# Side-chain substitutions in a minibinder against a cyclodeaminase/cyclohydrolase family protein

Target, a cyclodeaminase/cyclohydrolase family protein from a Clostridiaceae bacterium: MSKLKDLSVEDFIVETSSDSPAPGGGSVAAQVAALGAALGEMVYNLTKDKKSFVELSDENKTAVKADYTALNALREDLVLLIDEDTVAFNTFMTALRMPKDTEEEIEARKAAMAHAAIVSMQVPLDTAGKSLQILKHMDSLARYGNKNCISDAGVGAFLARAAVESAVMNVRINLSSVKDEDVANQAEASCQSYLQEAETLCAEIVKEVYLKI

Starting binder, 71 residues: SLEEEARELFGELAGLSEEEVAEYPEAADLTADMIEEHRDNLPVLRRYLMMLAEEEGLPFSHDAFERWAAR

Predicted complex (target, then binder):
Amino acid sequence: MSKLKDLSVEDFIVETSSDSPAPGGGSVAAQVAALGAALGEMVYNLTKDKKSFVELSDENKTAVKADYTALNALREDLVLLIDEDTVAFNTFMTALRMPKDTEEEIEARKAAMAHAAIVSMQVPLDTAGKSLQILKHMDSLARYGNKNCISDAGVGAFLARAAVESAVMNVRINLSSVKDEDVANQAEASCQSYLQEAETLCAEIVKEVYLKI
Amino acid sequence: SLEEEARELFGELAGLSEEEVAEYPEAADLTADMIEEHRDNLPVLRRYLMMLAEEEGLPFSHDAFERWAAR
């Protein structure tokens, strides 16, 4: 199967609207987050050579450059996460195809299936966590970014928050398949923390952007 | 049985006759395993059955899935 990340923008959208198993909500959340990170990167690239930025303190310039570097890495990671459903499906299918002729084999297969359920939940949790990290790295770009494109930092913040919210939904639909209660409870606690932090950070960034536009 | 239920579901999902389902014994067995593991999580079960159908190059009937789930 071709990778979802390699589809044209139009084909990705059309396929999402169909009855196809992919793209689904998890893949859409990862793509939305990747675009949010890219908008932060764009703001940096339109800012780095402006007089108002060049004249900032070395400390502030270093902080903005560090945030750009983090956003670049997050975008690359999130692009790979667009295809997470295939990874989870393959993990589950590999487990189902393990031998089951002896008691030891049956127990190994059962453990592998339990692991695959955790993978199915963990992949969207990673998307949510990385989307939250976009918000943590967007603040300096909203503060010091080129005024002529600063609205794109605000758009990026909204996209990152939407991705956190959407990915959390995908975590939660998979939690019922996670039999290890400690793993499930930790994942739900992370979801709650991610939602609260994303709400706060997005509001702060958007407020800063509106002061400038 | 679970195996009979799985063959019937796989066949109905893909629009296959009983004779045609016999040509997909691994997919029918995997369907049984998916039902056993995910029956209580219908959104996950549907998605994995859809992905199995795609892997086999077969269509997937959402109406057949809904009828099965209502039983």

The site centers on a target helix that exposes the nonpolar F89, F92, M93 and L96, flanked by the charged D85 and R97. Around it lie the target's S18–A22 loop, the basic K100, R109 and K179, and a patch formed by I173, S176 and S177. The binder approaches mainly through helices 3 and 4 and the loop between them.

All structures are modeled, and every effect on binding is a prediction drawn from them. Each trial makes substitutions in the current lead, meaning the best binder so far, and is compared with it.

## The central helix and its flanks

Trial 1 introduces L30E+E56Y, and predicted affinity rises. Binder L30 lies against target M93, L96 and R97. E30 keeps the packing on M93 and L96 and forms a salt bridge with R97, while binder E26 loses its own bridge to that arginine. Y56 only grazes R97. Glutamate plausibly suits this border because its methylenes cover nonpolar surface while its tip meets a positive charge, although the two substitutions are not tested separately. Both are carried forward.

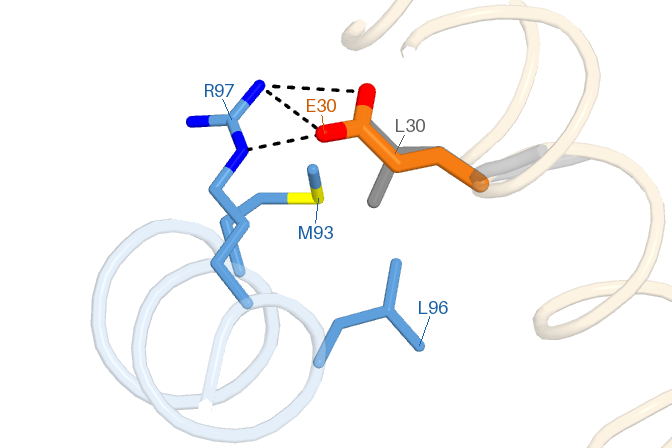
L30E beside target M93, L96 and R97, with the old side chain in gray, the new one in orange and target residues in blue. Each close-up shows one of several predicted models, with close polar atoms joined by dashes; some don't hold up in repeat predictions, and the text doesn't count them.

Trial 2 assesses Y48K+M51W, whose computed binding is stronger than that of the current lead. Binder M51 touches target P21 and F89, whereas W51 also reaches A22, D85 and T86. K48 still rests on target F89 and F92 but lacks the tyrosine's hydrogen bond to S120. Binder H38 and R47 lose packing on target F92 and D85, respectively. The broad indole, spanning loop and helix, is the likelier source of the gain. The pair enters the current lead.

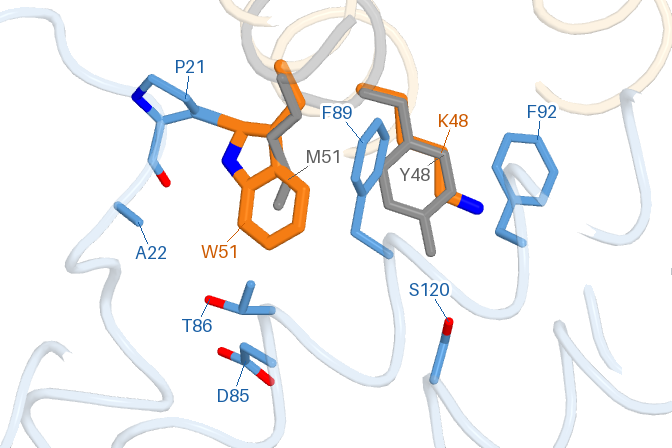
M51W and Y48K with target P21, A22, D85, T86, F89, F92 and S120.

## The P21 loop and the serine patch

In trial 3, H38F+N41I+M50R is predicted to be about neutral for binding. Binder F38 trades a hydrogen bond to target S177 for packing on F92 and S177. I41 packs on target S176 and S177, replacing the asparagine's hydrogen bonds to S176 and the I173 backbone. R50 keeps the methionine's contact with target P21 and hydrogen-bonds to the backbone of D19 and S20. Gains and losses may cancel, and the current lead stands.

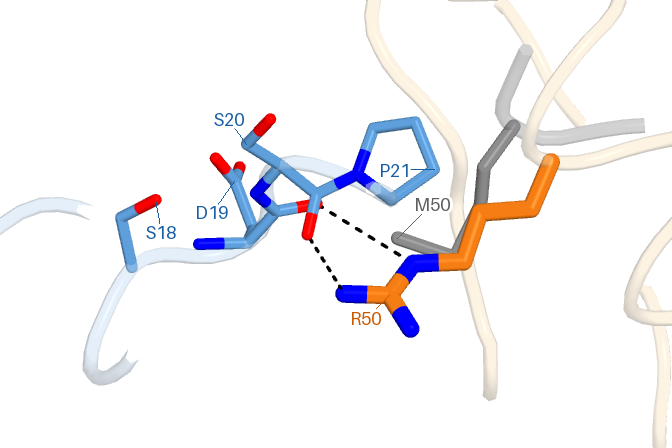
M50R with target S18, D19, S20 and P21.

The R47Y+K48S variant of trial 4 shows poorer predicted binding. Binder R47 forms a salt bridge with target D85 and a hydrogen bond to the P21 backbone, and Y47 preserves neither. Serine is too short to cover target F89 and F92 as the lysine chain does. Either loss could contribute, and the variant is dropped.

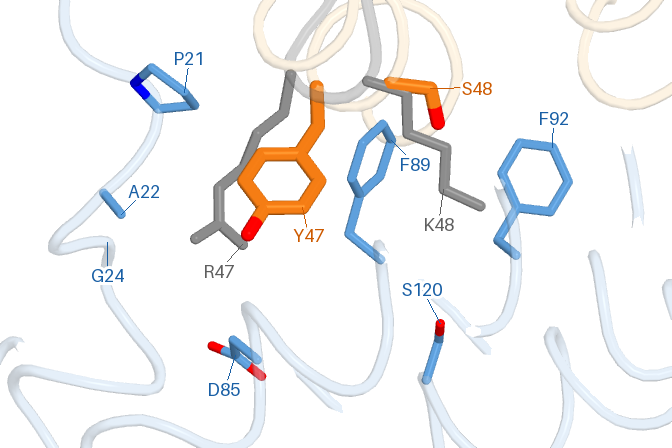
R47Y and K48S with target residues including P21, D85, F89 and F92.

In trial 5, R46K+M50R has essentially no effect on modeled binding. Binder position 46 makes no lasting target contact with either side chain. R50 again hydrogen-bonds to the backbone of target D19 and S20, so these bonds appear insufficient to improve on methionine in this background. The current lead is unchanged.

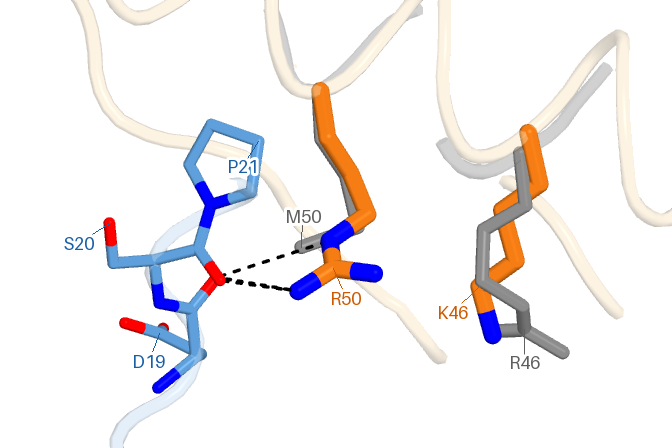
M50R and R46K, with target D19, S20 and P21.

## The nonpolar face and its margins

The prediction for M50A+E54L+E55Y in trial 6 is a large loss of binding. Binder A50 keeps contact with target P21 but no longer reaches D19, while L54 adds target M1 to its P21 contact. Y55 packs on target F89 and R97 and hydrogen-bonds to R97, but the glutamate's salt bridge is gone. Binder M34 also shifts from target M93 to F89. The added packing may compensate poorly for the lost charge pair, and the set is discarded.

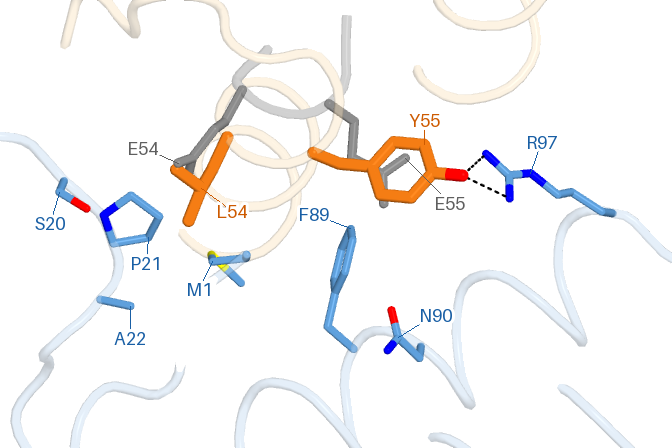
E55Y and E54L with target residues including M1, P21, F89 and R97.

Trial 7 introduces M34W+L52Y, and predicted affinity falls sharply. In the current lead, binder M34 nestles against target F92, M93 and L96, while L52 skims F89, M93 and R97. The variant cannot be placed reliably on the target, so its contacts are unknown. Two bulky, rigid rings may crowd a face that accommodates aliphatic chains. Neither is kept.

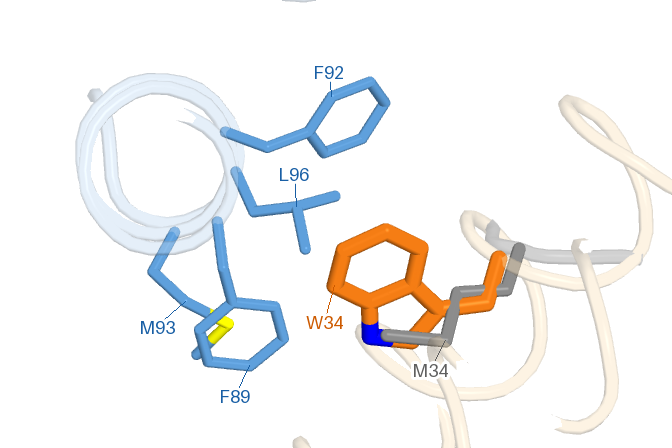
M34W with target F89, F92, M93 and L96.

Trial 8 assesses K48R+M50W+Y56W, whose computed binding is weaker than that of the current lead. Binder R48 retains packing on target F89 and F92 and adds a hydrogen bond to S120. W50 spreads over target D19, S20 and P21 and bonds to the D19 backbone. W56 loses a marginal contact with target R97, and binder E30 slips off target M93. These mixed changes do not clearly explain the decline, and the variant is set aside.

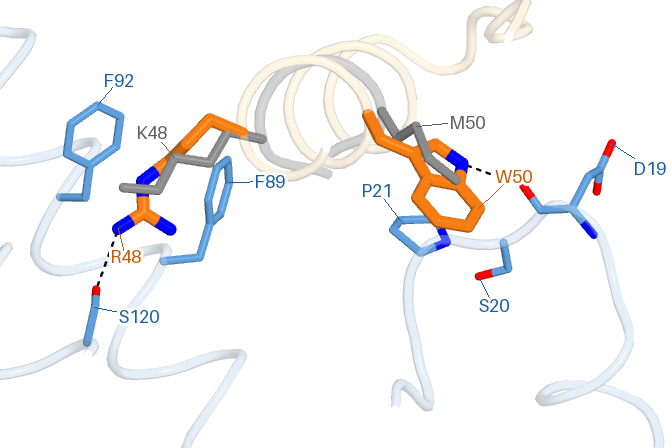
M50W and K48R with target D19, S20, P21, F89, F92 and S120.

## The loop edge and the basic rim

In trial 9, H38F+N41I+M50R+E54A is predicted to benefit binding. Much as in trial 3, binder F38 packs on target F92, I41 on S176 and S177, and R50 bonds to the D19 and S20 backbone. Binder L52 settles on target M93, and K48 leaves F89. The only difference in sequence from that neutral trial is E54A, which therefore accounts for the improvement in this background. Both glutamate and alanine touch target P21, so the contacts offer no explanation, though removing a carboxylate beside a nonpolar proline may ease burial. All four substitutions are carried forward.

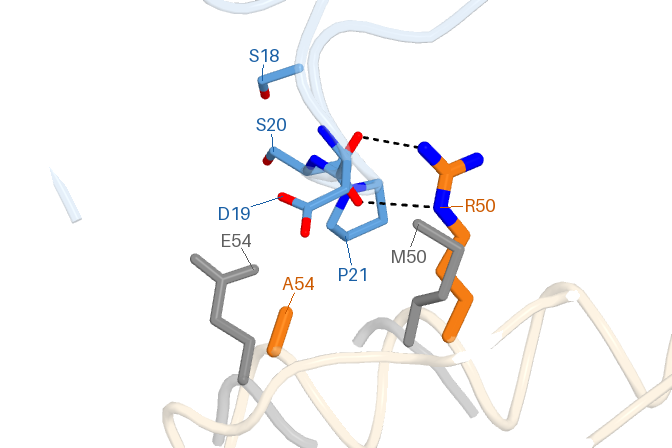
M50R and E54A with target S18, D19, S20 and P21.

The E30D+D33L+E37R+L52I variant of trial 10 shows far poorer predicted binding. No dependable bound arrangement emerges. In the current lead, binder E30 pairs with target R97, D33 with K100 and R109, and E37 with K179. The substitutions shorten the first acid, remove the second and reverse the charge of the third, which probably spoils the match to this basic rim. The share due to branching at binder position 52, beside target M93, is unknown. The current lead is retained.

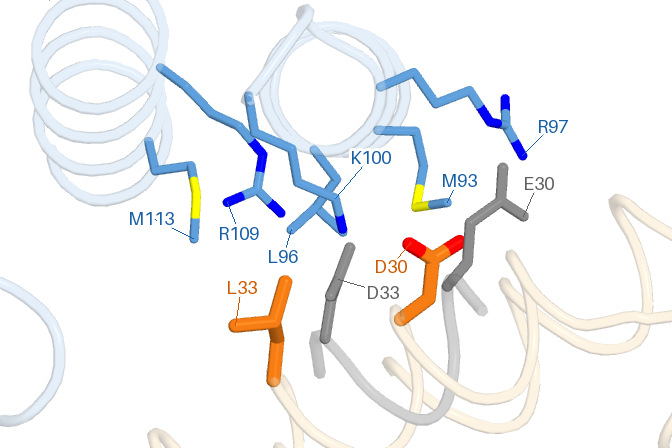
E30D and D33L with target M93, L96, R97, K100, R109 and M113.

In trial 11, E37D+I41H+K48W+W51F severely impairs modeled binding. The shorter binder D37 loses the salt bridge to target K179 and scarcely meets M113. F51 keeps target P21, A22 and F89 but gives up D85 and T86. H41 hydrogen-bonds to target S176 while leaving S177, and W48 packs on F89, F92 and S120. Reduced reach at binder positions 37 and 51 is a plausible cause, and the set is rejected.

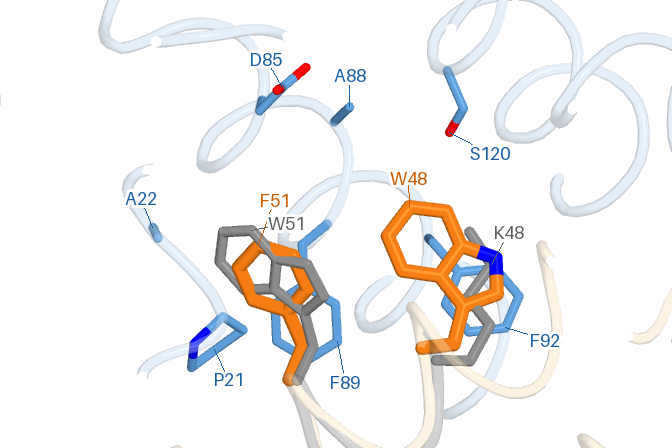
W51F and K48W with target residues including P21, A22, D85, F89, F92 and S120.

The prediction for E30R+M34L+E37D+I41F in trial 12 is a large loss of binding. The model yields no trustworthy complex. Binder R30 would put a positive charge beside target R97, and D37 again shortens the partner of target K179. L34 and F41 alter the shapes presented to the target's nonpolar face and serine patch. Charge mismatch is a reasonable inference, but no single substitution can be blamed, and none is adopted.

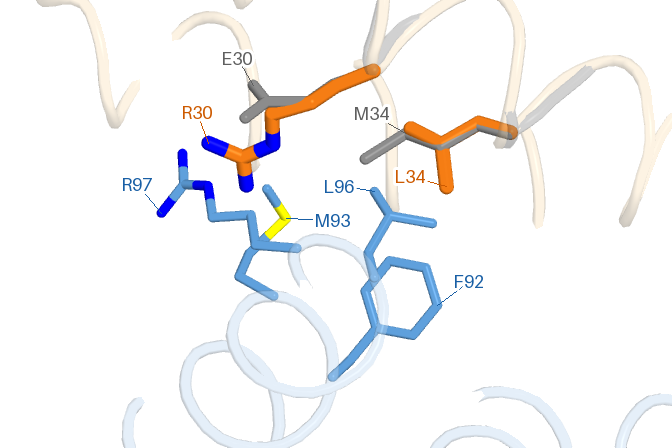
E30R and M34L, superimposed on the earlier design's pose, with target F92, M93, L96 and R97.

## Polar contacts around the perimeter

Trial 13 introduces F38M+R50K+Y56N, and predicted affinity is lowered. Binder M38 still packs on target F92, and N56 loses only a glancing contact with R97. K50 touches target P21 but lacks arginine's hydrogen bonds to the loop backbone, suggesting that positive charge alone does not replace the guanidinium group. Binder E37 also loses its bridge to target K179, although K48 gains contacts with target F89 and S120. The current lead stays.

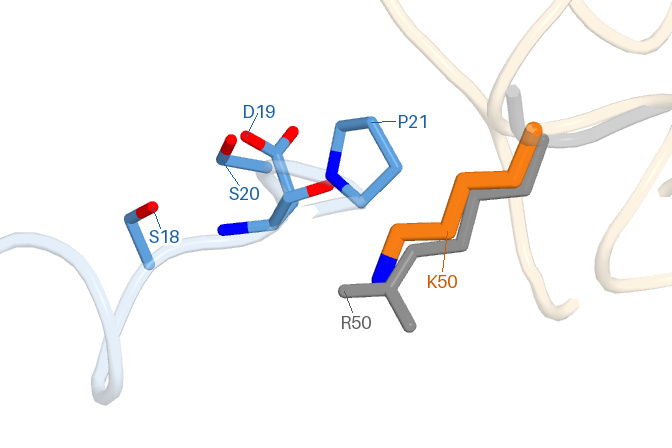
R50K with target S18, D19, S20 and P21.

Trial 14 assesses D33Q+R50E+L52A+E55S, whose computed binding is much weaker than that of the current lead. Binder Q33 stays on target L96 but exchanges salt bridges to K100 and R109 for a hydrogen bond to R109. E50 loses the backbone bonds and brings a negative charge near target D19. A52 no longer packs on target M93, and S55 cannot pair with R97. The damage is probably shared across the interface, and the variant is dropped.

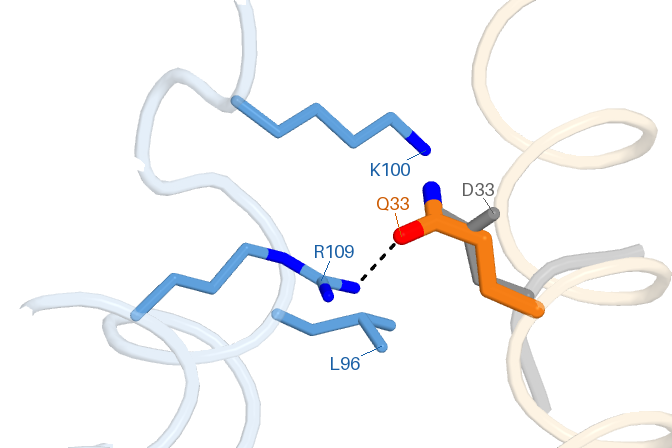
D33Q with target L96, K100 and R109.

In trial 15, T31V+R47N+A70S is predicted to favor binding. Binder positions 31 and 70 have no persistent target contact before or after. R47, which in the current lead rests on target I173 instead of pairing with D85, becomes an asparagine with no lasting contact. The contacts do not account for the gain, and an indirect effect on the binder's conformation is possible. All three substitutions are kept.

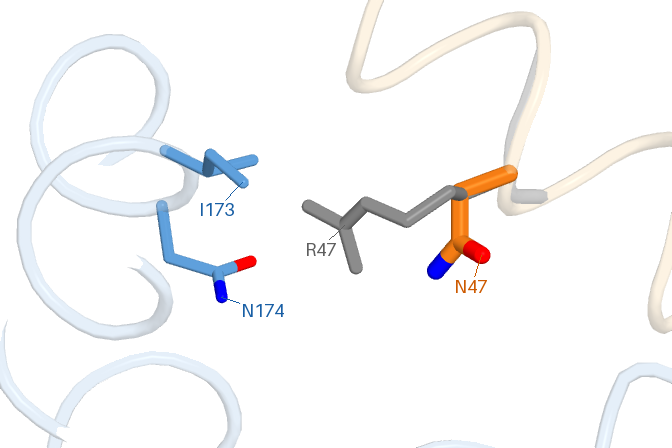
R47N with target I173 and N174.

## What the target favors

The best design is that of trial 15, with a confidently modeled interface and far better predicted binding than the starting binder: SLEEEARELFGELAGLSEEEVAEYPEAADEVADMIEEFRDILPVLRNKLRWLAAEYGLPFSHDAFERWASR

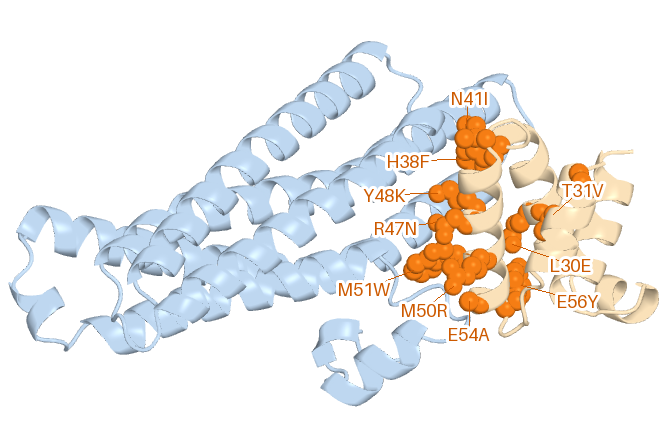
The final complex, with the target in pale blue, the binder in pale orange and side chains that differ from the start as orange spheres.

Because substitutions were made in groups, most preferences are inferred. The predictions favor acidic binder residues along the target's basic rim: E30 and E55 for R97, D33 for K100 and R109, and the full length of E37 for K179. On the nonpolar face, they favor binder M34 against target F92, M93 and L96, supported by L52 on M93 and by F38 and the long chain of K48 on F92.

At the target's P21 loop, the favored arrangement is a broad W51 reaching across to D85, T86 and F89, a small, uncharged A54, and R50 bonding to the backbone. Binder I41 covers target S176 and S177, while an arginine at binder position 47 proves dispensable in the final background.

The predictions argue against shortening, neutralizing or reversing the rim acids, placing bulky aromatics at binder positions 34 and 52 together, and shrinking W51. Extra contacts alone do not ensure better predicted binding.